Mutating a nanobody against a DUF4926 domain protein

The surface this nanobody covers combines nonpolar helix side chains, a stretch of strand with accessible backbone, and a couple of arginines. It belongs to a DUF4926 domain-containing protein from Pseudomonadota. All structures and binding effects here are computed, not measured.

Target: MVPGDQVVFARLDVAEALGIWRHATGEVIGIHEAADGLLALDVQFDGHELLRGYVSALFQRVAL

Starting binder: QLQLQESGPGLVKPSETLSLTCTVSGGSVSSIDYFWSWIRQPPGKGLEWIGHILSSVITNYNPSLKNRVTISVDTSKNQFSLKLSSVTAADTAVYYCARTLGFDHVILSRGQGTLVTVSS

Backbone model:
Amino acid sequence: MVPGDQVVFARLDVAEALGIWRHATGEVIGIHEAADGLLALDVQFDGHELLRGYVSALFQRVAL
Amino acid sequence: QLQLQESGPGLVKPSETLSLTCTVSGGSVSSIDYFWSWIRQPPGKGLEWIGHILSSVITNYNPSLKNRVTISVDTSKNQFSLKLSSVTAADTAVYYCARTLGFDHVILSRGQGTLVTVSS
């Protein structure tokens, strides 16, 4: 996973809780690596405030 | 189905340590998908984020409180705890534990809250 990657929510209940459409794609803007290799992402969905520091497991990368 | 319940003393003397425990049911504090957060609301004011923990991997504290705050997890009891040292009257608030998302602390679930009063 690198900046510029496109993602969708893997957890649709999380998308709903944030008011983001369940099929929306977001762009990875930044990546935070924590201890033990855990990744947290900054993700921009159109029309929504930037999601800061969300665990990468909440998302799935969109294949081109 | 997830439930969070705060427990601890409702009255704490100035200069002492405020200590609270959150018991989680219907989910696991070991989950790496969510932050486990402490939040407070002083009387007549908005919510103030205290800090959060994700497993033993990520711990972040509100910079204004970080010198006095410790958050910890007890996986065997499915609990996470707050210690706030050297309290003053300014620390009087309703304290909530919560399951949150991201560094921006979006609340998914929170407890009912417990009032902690700092008074002699």

At the outset, the binder's CDR1 loop meets target R11, its CDR2 lies against target A34, A35 and L38, and its CDR3 spans target V14, L18, H32 and R52 to Y54. Every mutation is in the binder, and each mutant is compared with its parent, the best design so far.

Problem. Is G102T+F103T predicted to improve on the parent?

Solution. No, it is a large step backward. In the parent, binder G102 grazes target R52 to Y54, while binder F103 packs against target H32, R52 and G53 and shares a backbone hydrogen bond with that arginine. The mutant cannot be placed reliably. Crowding at 102 or loss of the ring could be responsible.

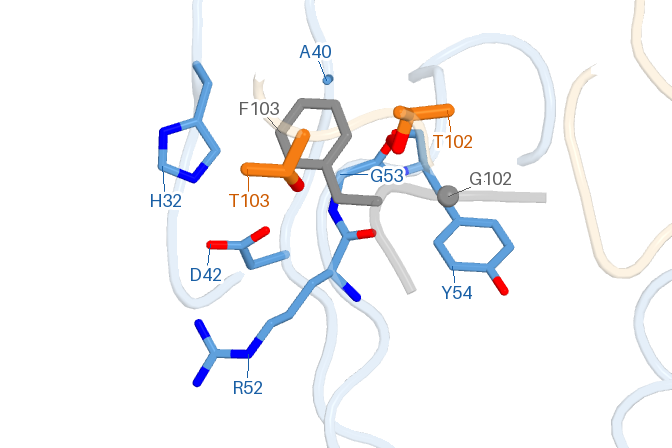
G102T+F103T near target H32 and R52 to Y54, with old side chains gray, new ones orange and target residues blue. In every panel, a dashed line is a polar contact in that particular model; the text goes by what most predictions agree on, which may be fewer bonds.

Problem. Would I32S+F103L be expected to bind less well than the parent?

Solution. Yes, it is predicted to bind more weakly. Binder I32 only brushes target L38 and V55, so losing the well-packed F103 ring is the likelier cause. With two mutations and no dependable pose, that remains an inference.

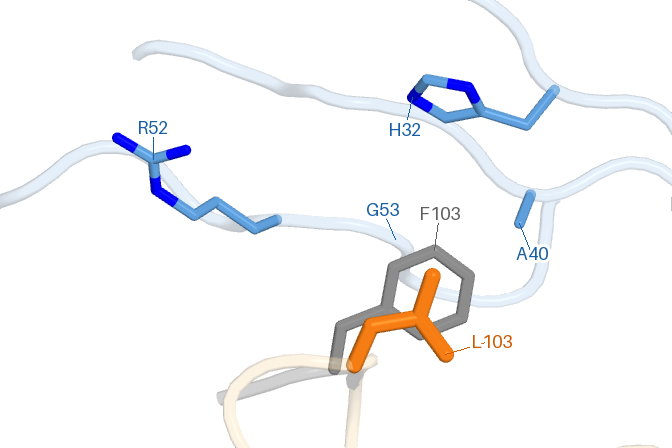
F103L beside target H32, A40, R52 and G53.

Problem. Is L101I a predicted gain, loss or wash?

Solution. A loss. Binder L101 rests against target V14, L18 and Y54, and isoleucine keeps only the last two. The side chains are isomers, which suggests that this hydrophobic patch is sensitive to shape.

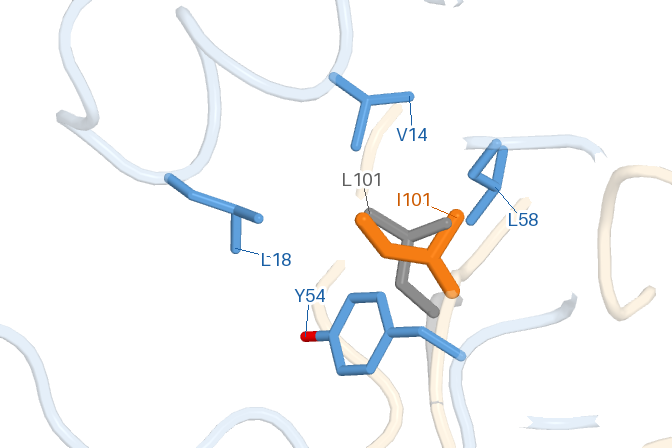
L101I among target V14, L18, Y54 and L58.

Problem. Does D104N+V106I help or harm modelled binding?

Solution. It harms it badly. In the parent, binder D104 touches and hydrogen-bonds to target Y54, and binder V106 leans on target L18. The mutant has no trustworthy pose, and the lost charge cannot be separated from the added bulk.

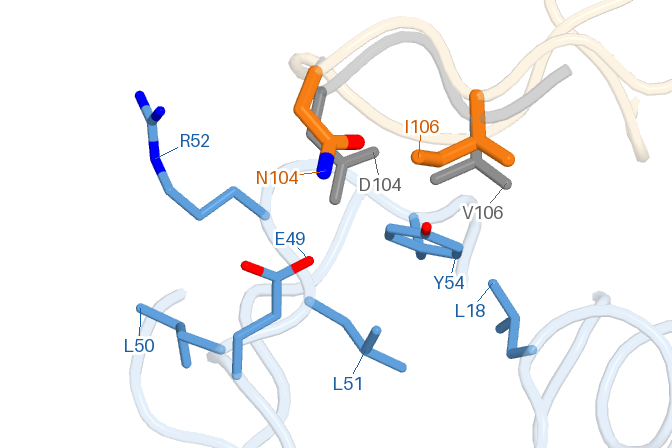
D104N+V106I near target L18, R52 and Y54.

Problem. Does F103A+D104H strengthen predicted binding?

Solution. No, it becomes much weaker. Alanine removes the ring lying against target H32, R52 and G53, and histidine replaces the acid bonded to target Y54. Both could loosen CDR3's hold, though the model is too uncertain to show new contacts.

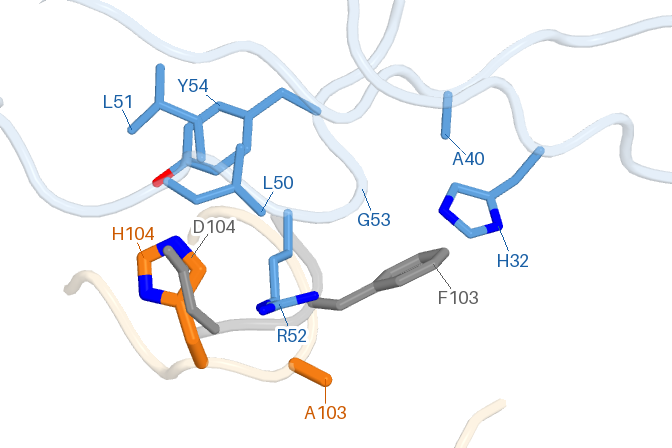
F103A+D104H laid onto the parent's pose, near target H32, R52 and Y54.

Problem. Is I32G+F103A computed to be an improvement?

Solution. No, it is a step backward. Binder A103 keeps the backbone bond to target R52 but loses target H32 and G53, and binder D104 lets go of target Y54. Binder position 32 stays marginal. New packing elsewhere, on target V14, L38 and V55, apparently fails to compensate.

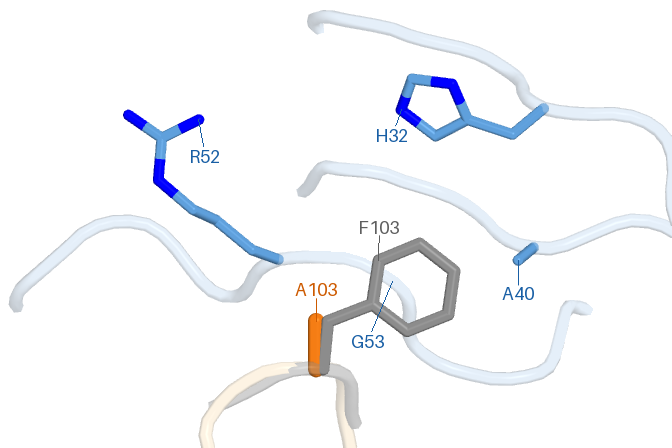
F103A beside target H32, A40, R52 and G53.

Problem. Is D33W+F103Y predicted to bind less well than the parent?

Solution. No, comparable binding is predicted, and the parent stays. Binder W33 trades a salt bridge with target R11 for packing on target R11, A57 and L58. Binder Y103 lies against target H32, A40 and G53, with backbone bonds to target R52 and G53. Both mutations may be tolerated, or their effects may cancel.

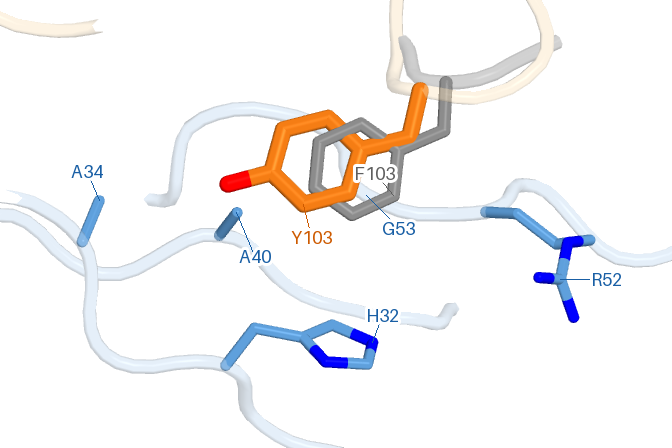
F103Y beside target H32, A40, R52 and G53.

Problem. What is the forecast for L101M: gain, loss or wash?

Solution. A large loss. Binder L101 sits against target V14, L18 and Y54, whereas the mutant finds no convincing placement. Methionine is also hydrophobic, but its longer, more flexible chain may fit this patch poorly.

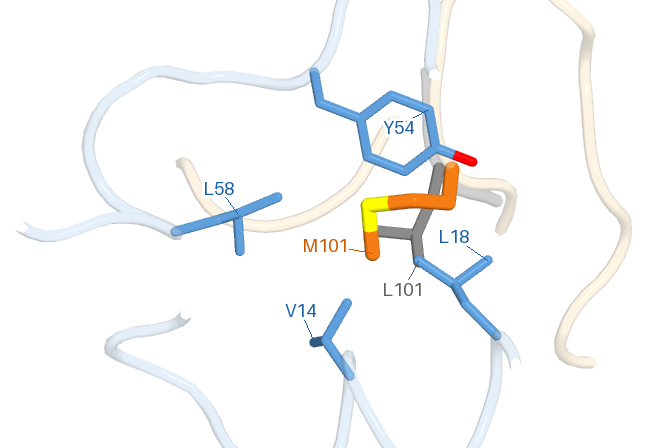
L101M among target V14, L18, Y54 and L58.

Problem. Is D33L+F35Y predicted to help or harm?

Solution. It helps, and this mutant becomes the parent. Binder L33 gives up the salt bridge to target R11 and settles against nonpolar target A57 and L58. Where binder F35 merely grazes target G53, tyrosine hydrogen-bonds to that backbone and packs on target V55. Binder L54 also reaches target V55, while binder Y34 loses its bond to target R11. The new contacts seem to outweigh the old, but neither mutation alone can be credited here.

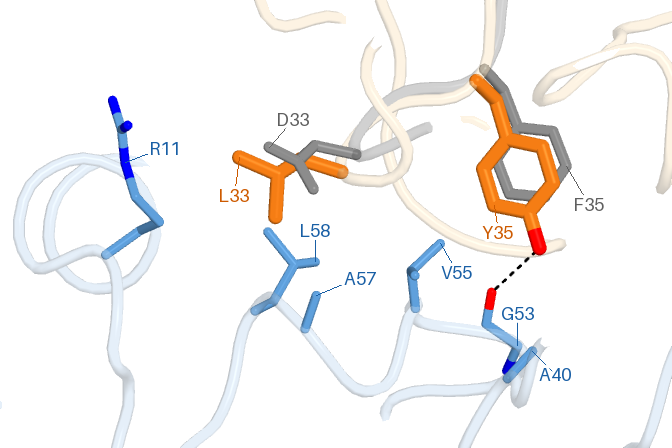
D33L+F35Y near target R11, G53, V55, A57 and L58.

Problem. Does Y35H+G102I strengthen computed binding?

Solution. No, it weakens it greatly, leaving no reliable pose. Histidine may be too short to copy tyrosine's contacts with target G53 and V55. Isoleucine may crowd target R52 to Y54, which glycine only skims, or deny CDR3 a needed bend.

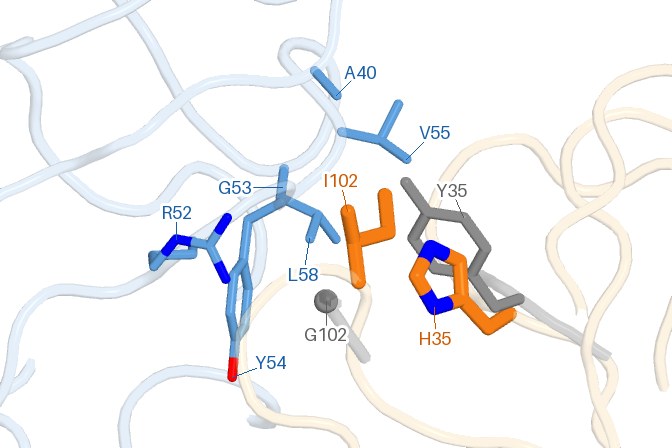
Y35H+G102I laid onto the parent's pose, near target R52 to V55.

Problem. Is L33V a predicted improvement over the parent?

Solution. No, it is a setback. Leucine touches target A57 and L58, but valine keeps only the latter. Being one carbon shorter, it probably lacks the reach to cover both.

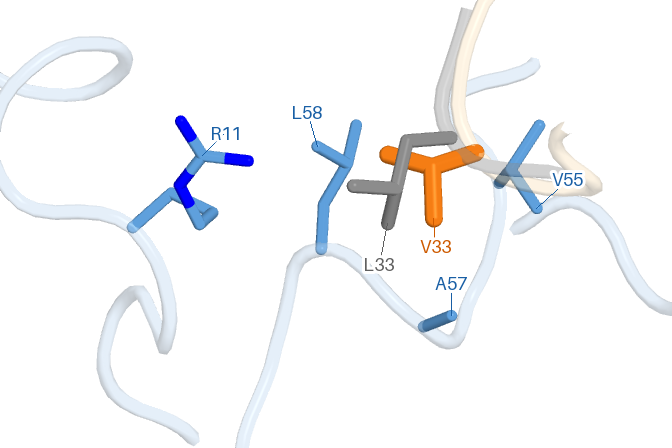
L33V beside target R11, V55, A57 and L58.

Problem. Is L33Y+L101M expected to bind less well?

Solution. Yes, it is predicted to bind far more weakly. Binder Y33 retains target A57 and L58, and binder Y34 regains its bond to target R11. Binder M101 keeps target Y54 but exchanges target V14 and L18 for L58. Its earlier showing alone makes methionine the main suspect.

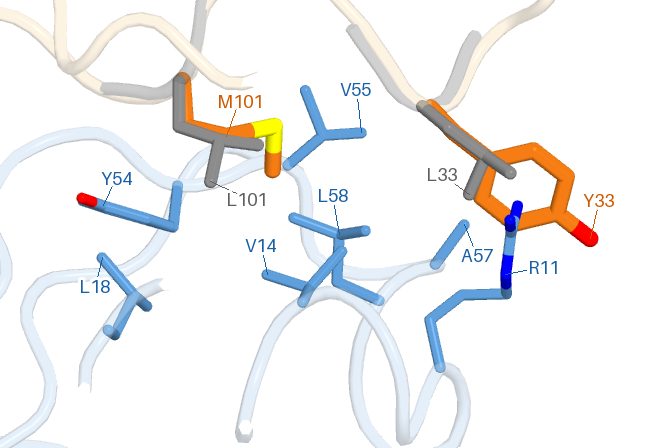
L33Y+L101M near target V14, L18, Y54, A57 and L58.

Problem. Does Y35E+D104Q compute as a gain, loss or wash?

Solution. A loss. Binder E35 loses tyrosine's bond to target G53 and its packing on target V55. Binder position 104 moves from brushing target R52 and Y54 to brushing target E49 and L50. Binder I58 leaves target A34, and binder L101 swaps target V14 for L58. Either charge change could contribute.

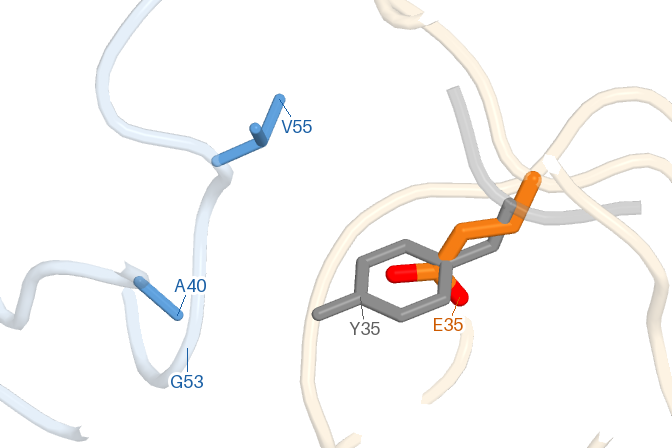
Y35E beside target A40, G53 and V55.

Problem. Does L33I+L108E help or harm predicted binding?

Solution. It harms it severely, and no pose is credible. In the parent, binder L33 covers target A57 and L58, and binder L108 just reaches target A17. Altered branching at 33 or a charge beside that nonpolar helix residue might be to blame.

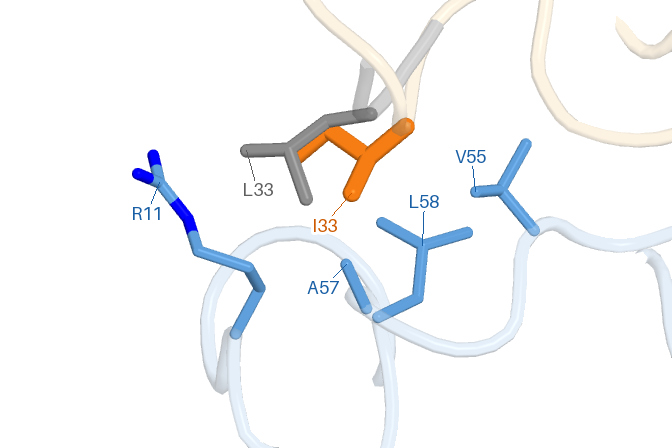
L33I laid onto the parent's pose, near target R11, A57 and L58.

Problem. Does Y35N strengthen modelled binding?

Solution. Yes, and this mutant becomes the parent. Tyrosine's contacts with target G53 and V55 vanish, and asparagine makes no lasting replacement. Elsewhere, binder D104 gains a salt bridge to target R52, binder I58 shifts from target A34 to A35, and binder L101 loses target V14. The local contacts do not explain the gain; perhaps a smaller residue lets the loops settle differently.

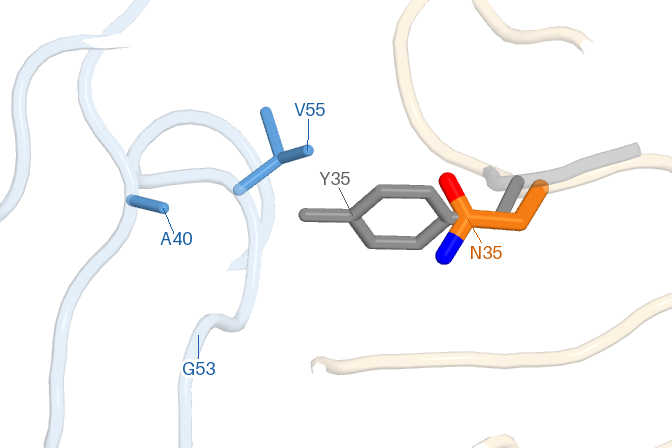
Y35N beside target A40, G53 and V55.

Problem. Is L33D expected to improve on the parent?

Solution. No, it is a long step backward. Aspartate restores the salt bridge to target R11 and keeps target L58 but loses target A57, while binder I58 leaves target A35. The ion pair probably cannot repay the cost of putting a charge against a nonpolar patch.

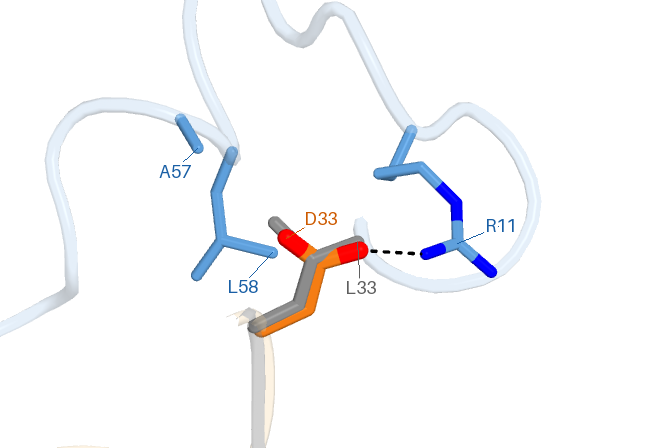
L33D beside target R11, A57 and L58.

Problem. Would L54F be expected to bind less well?

Solution. No, similar binding is predicted, and the parent stays. Both side chains rest on target L38 and V55, so the larger ring appears to fit without adding anything.

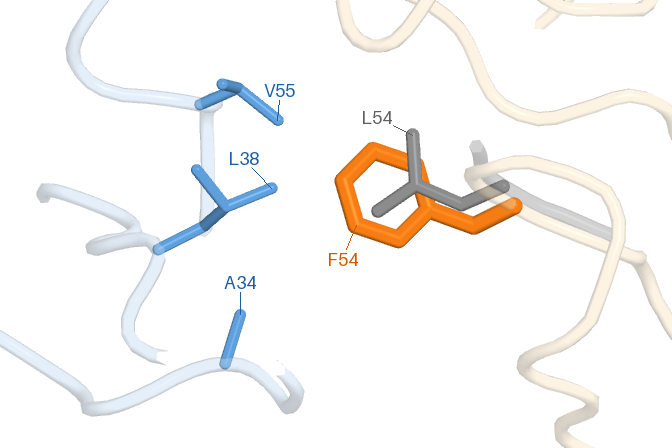
L54F beside target A34, L38 and V55.

Problem. In prediction, is L101V a gain, loss or wash?

Solution. A loss. Valine keeps target Y54 and adds target L58. Binder R99 gains a salt bridge to target D13, and binder V106 meets target L18, but binder D104 trades its salt bridge with target R52 for a hydrogen bond to target Y54. That trade may be costly, though the contacts give no clear explanation.

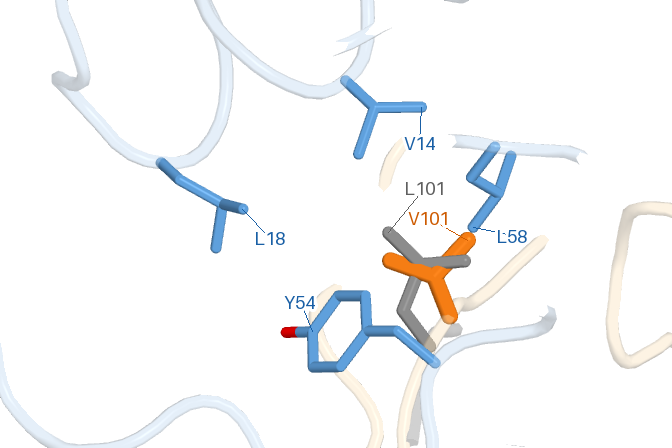
L101V among target V14, L18, Y54 and L58.

The best design carries D33L+F35N relative to the start, with position 35 reached by way of tyrosine. It is predicted to bind far better than the starting nanobody, and its interface is modelled with confidence.

Final binder: QLQLQESGPGLVKPSETLSLTCTVSGGSVSSILYNWSWIRQPPGKGLEWIGHILSSVITNYNPSLKNRVTISVDTSKNQFSLKLSSVTAADTAVYYCARTLGFDHVILSRGQGTLVTVSS

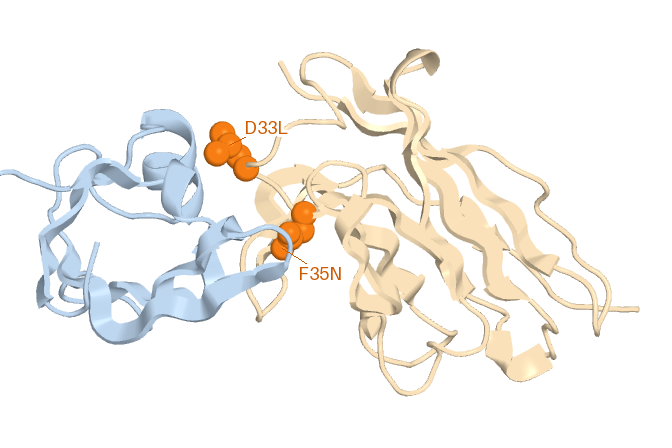
The whole final complex, with the target pale blue, the binder pale orange and side chains that differ from the start as orange spheres.

The predictions favor a binder with closely fitted hydrophobic side chains and a backbone hydrogen bond to the target's strand. At binder position 33 they favor leucine, covering target A57 and L58, over shorter valine or an aspartate paired with target R11. At 101, against target Y54, leucine outperforms isoleucine, valine and especially methionine. At 103 an aromatic ring beside target H32 and G53 appears preferred, although all that evidence comes from double mutants.

Around this core, binder position 54 accepts leucine or phenylalanine against target L38 and V55, binder I58 rests on target A35, and binder D104 pairs with target R52. Binder position 35 does better with asparagine than tyrosine, despite making no steady contact. The predictions argue against reshaping L33 or L101 and, less certainly, against enlarging G102, removing the ring at 103 or giving up the acid at 104.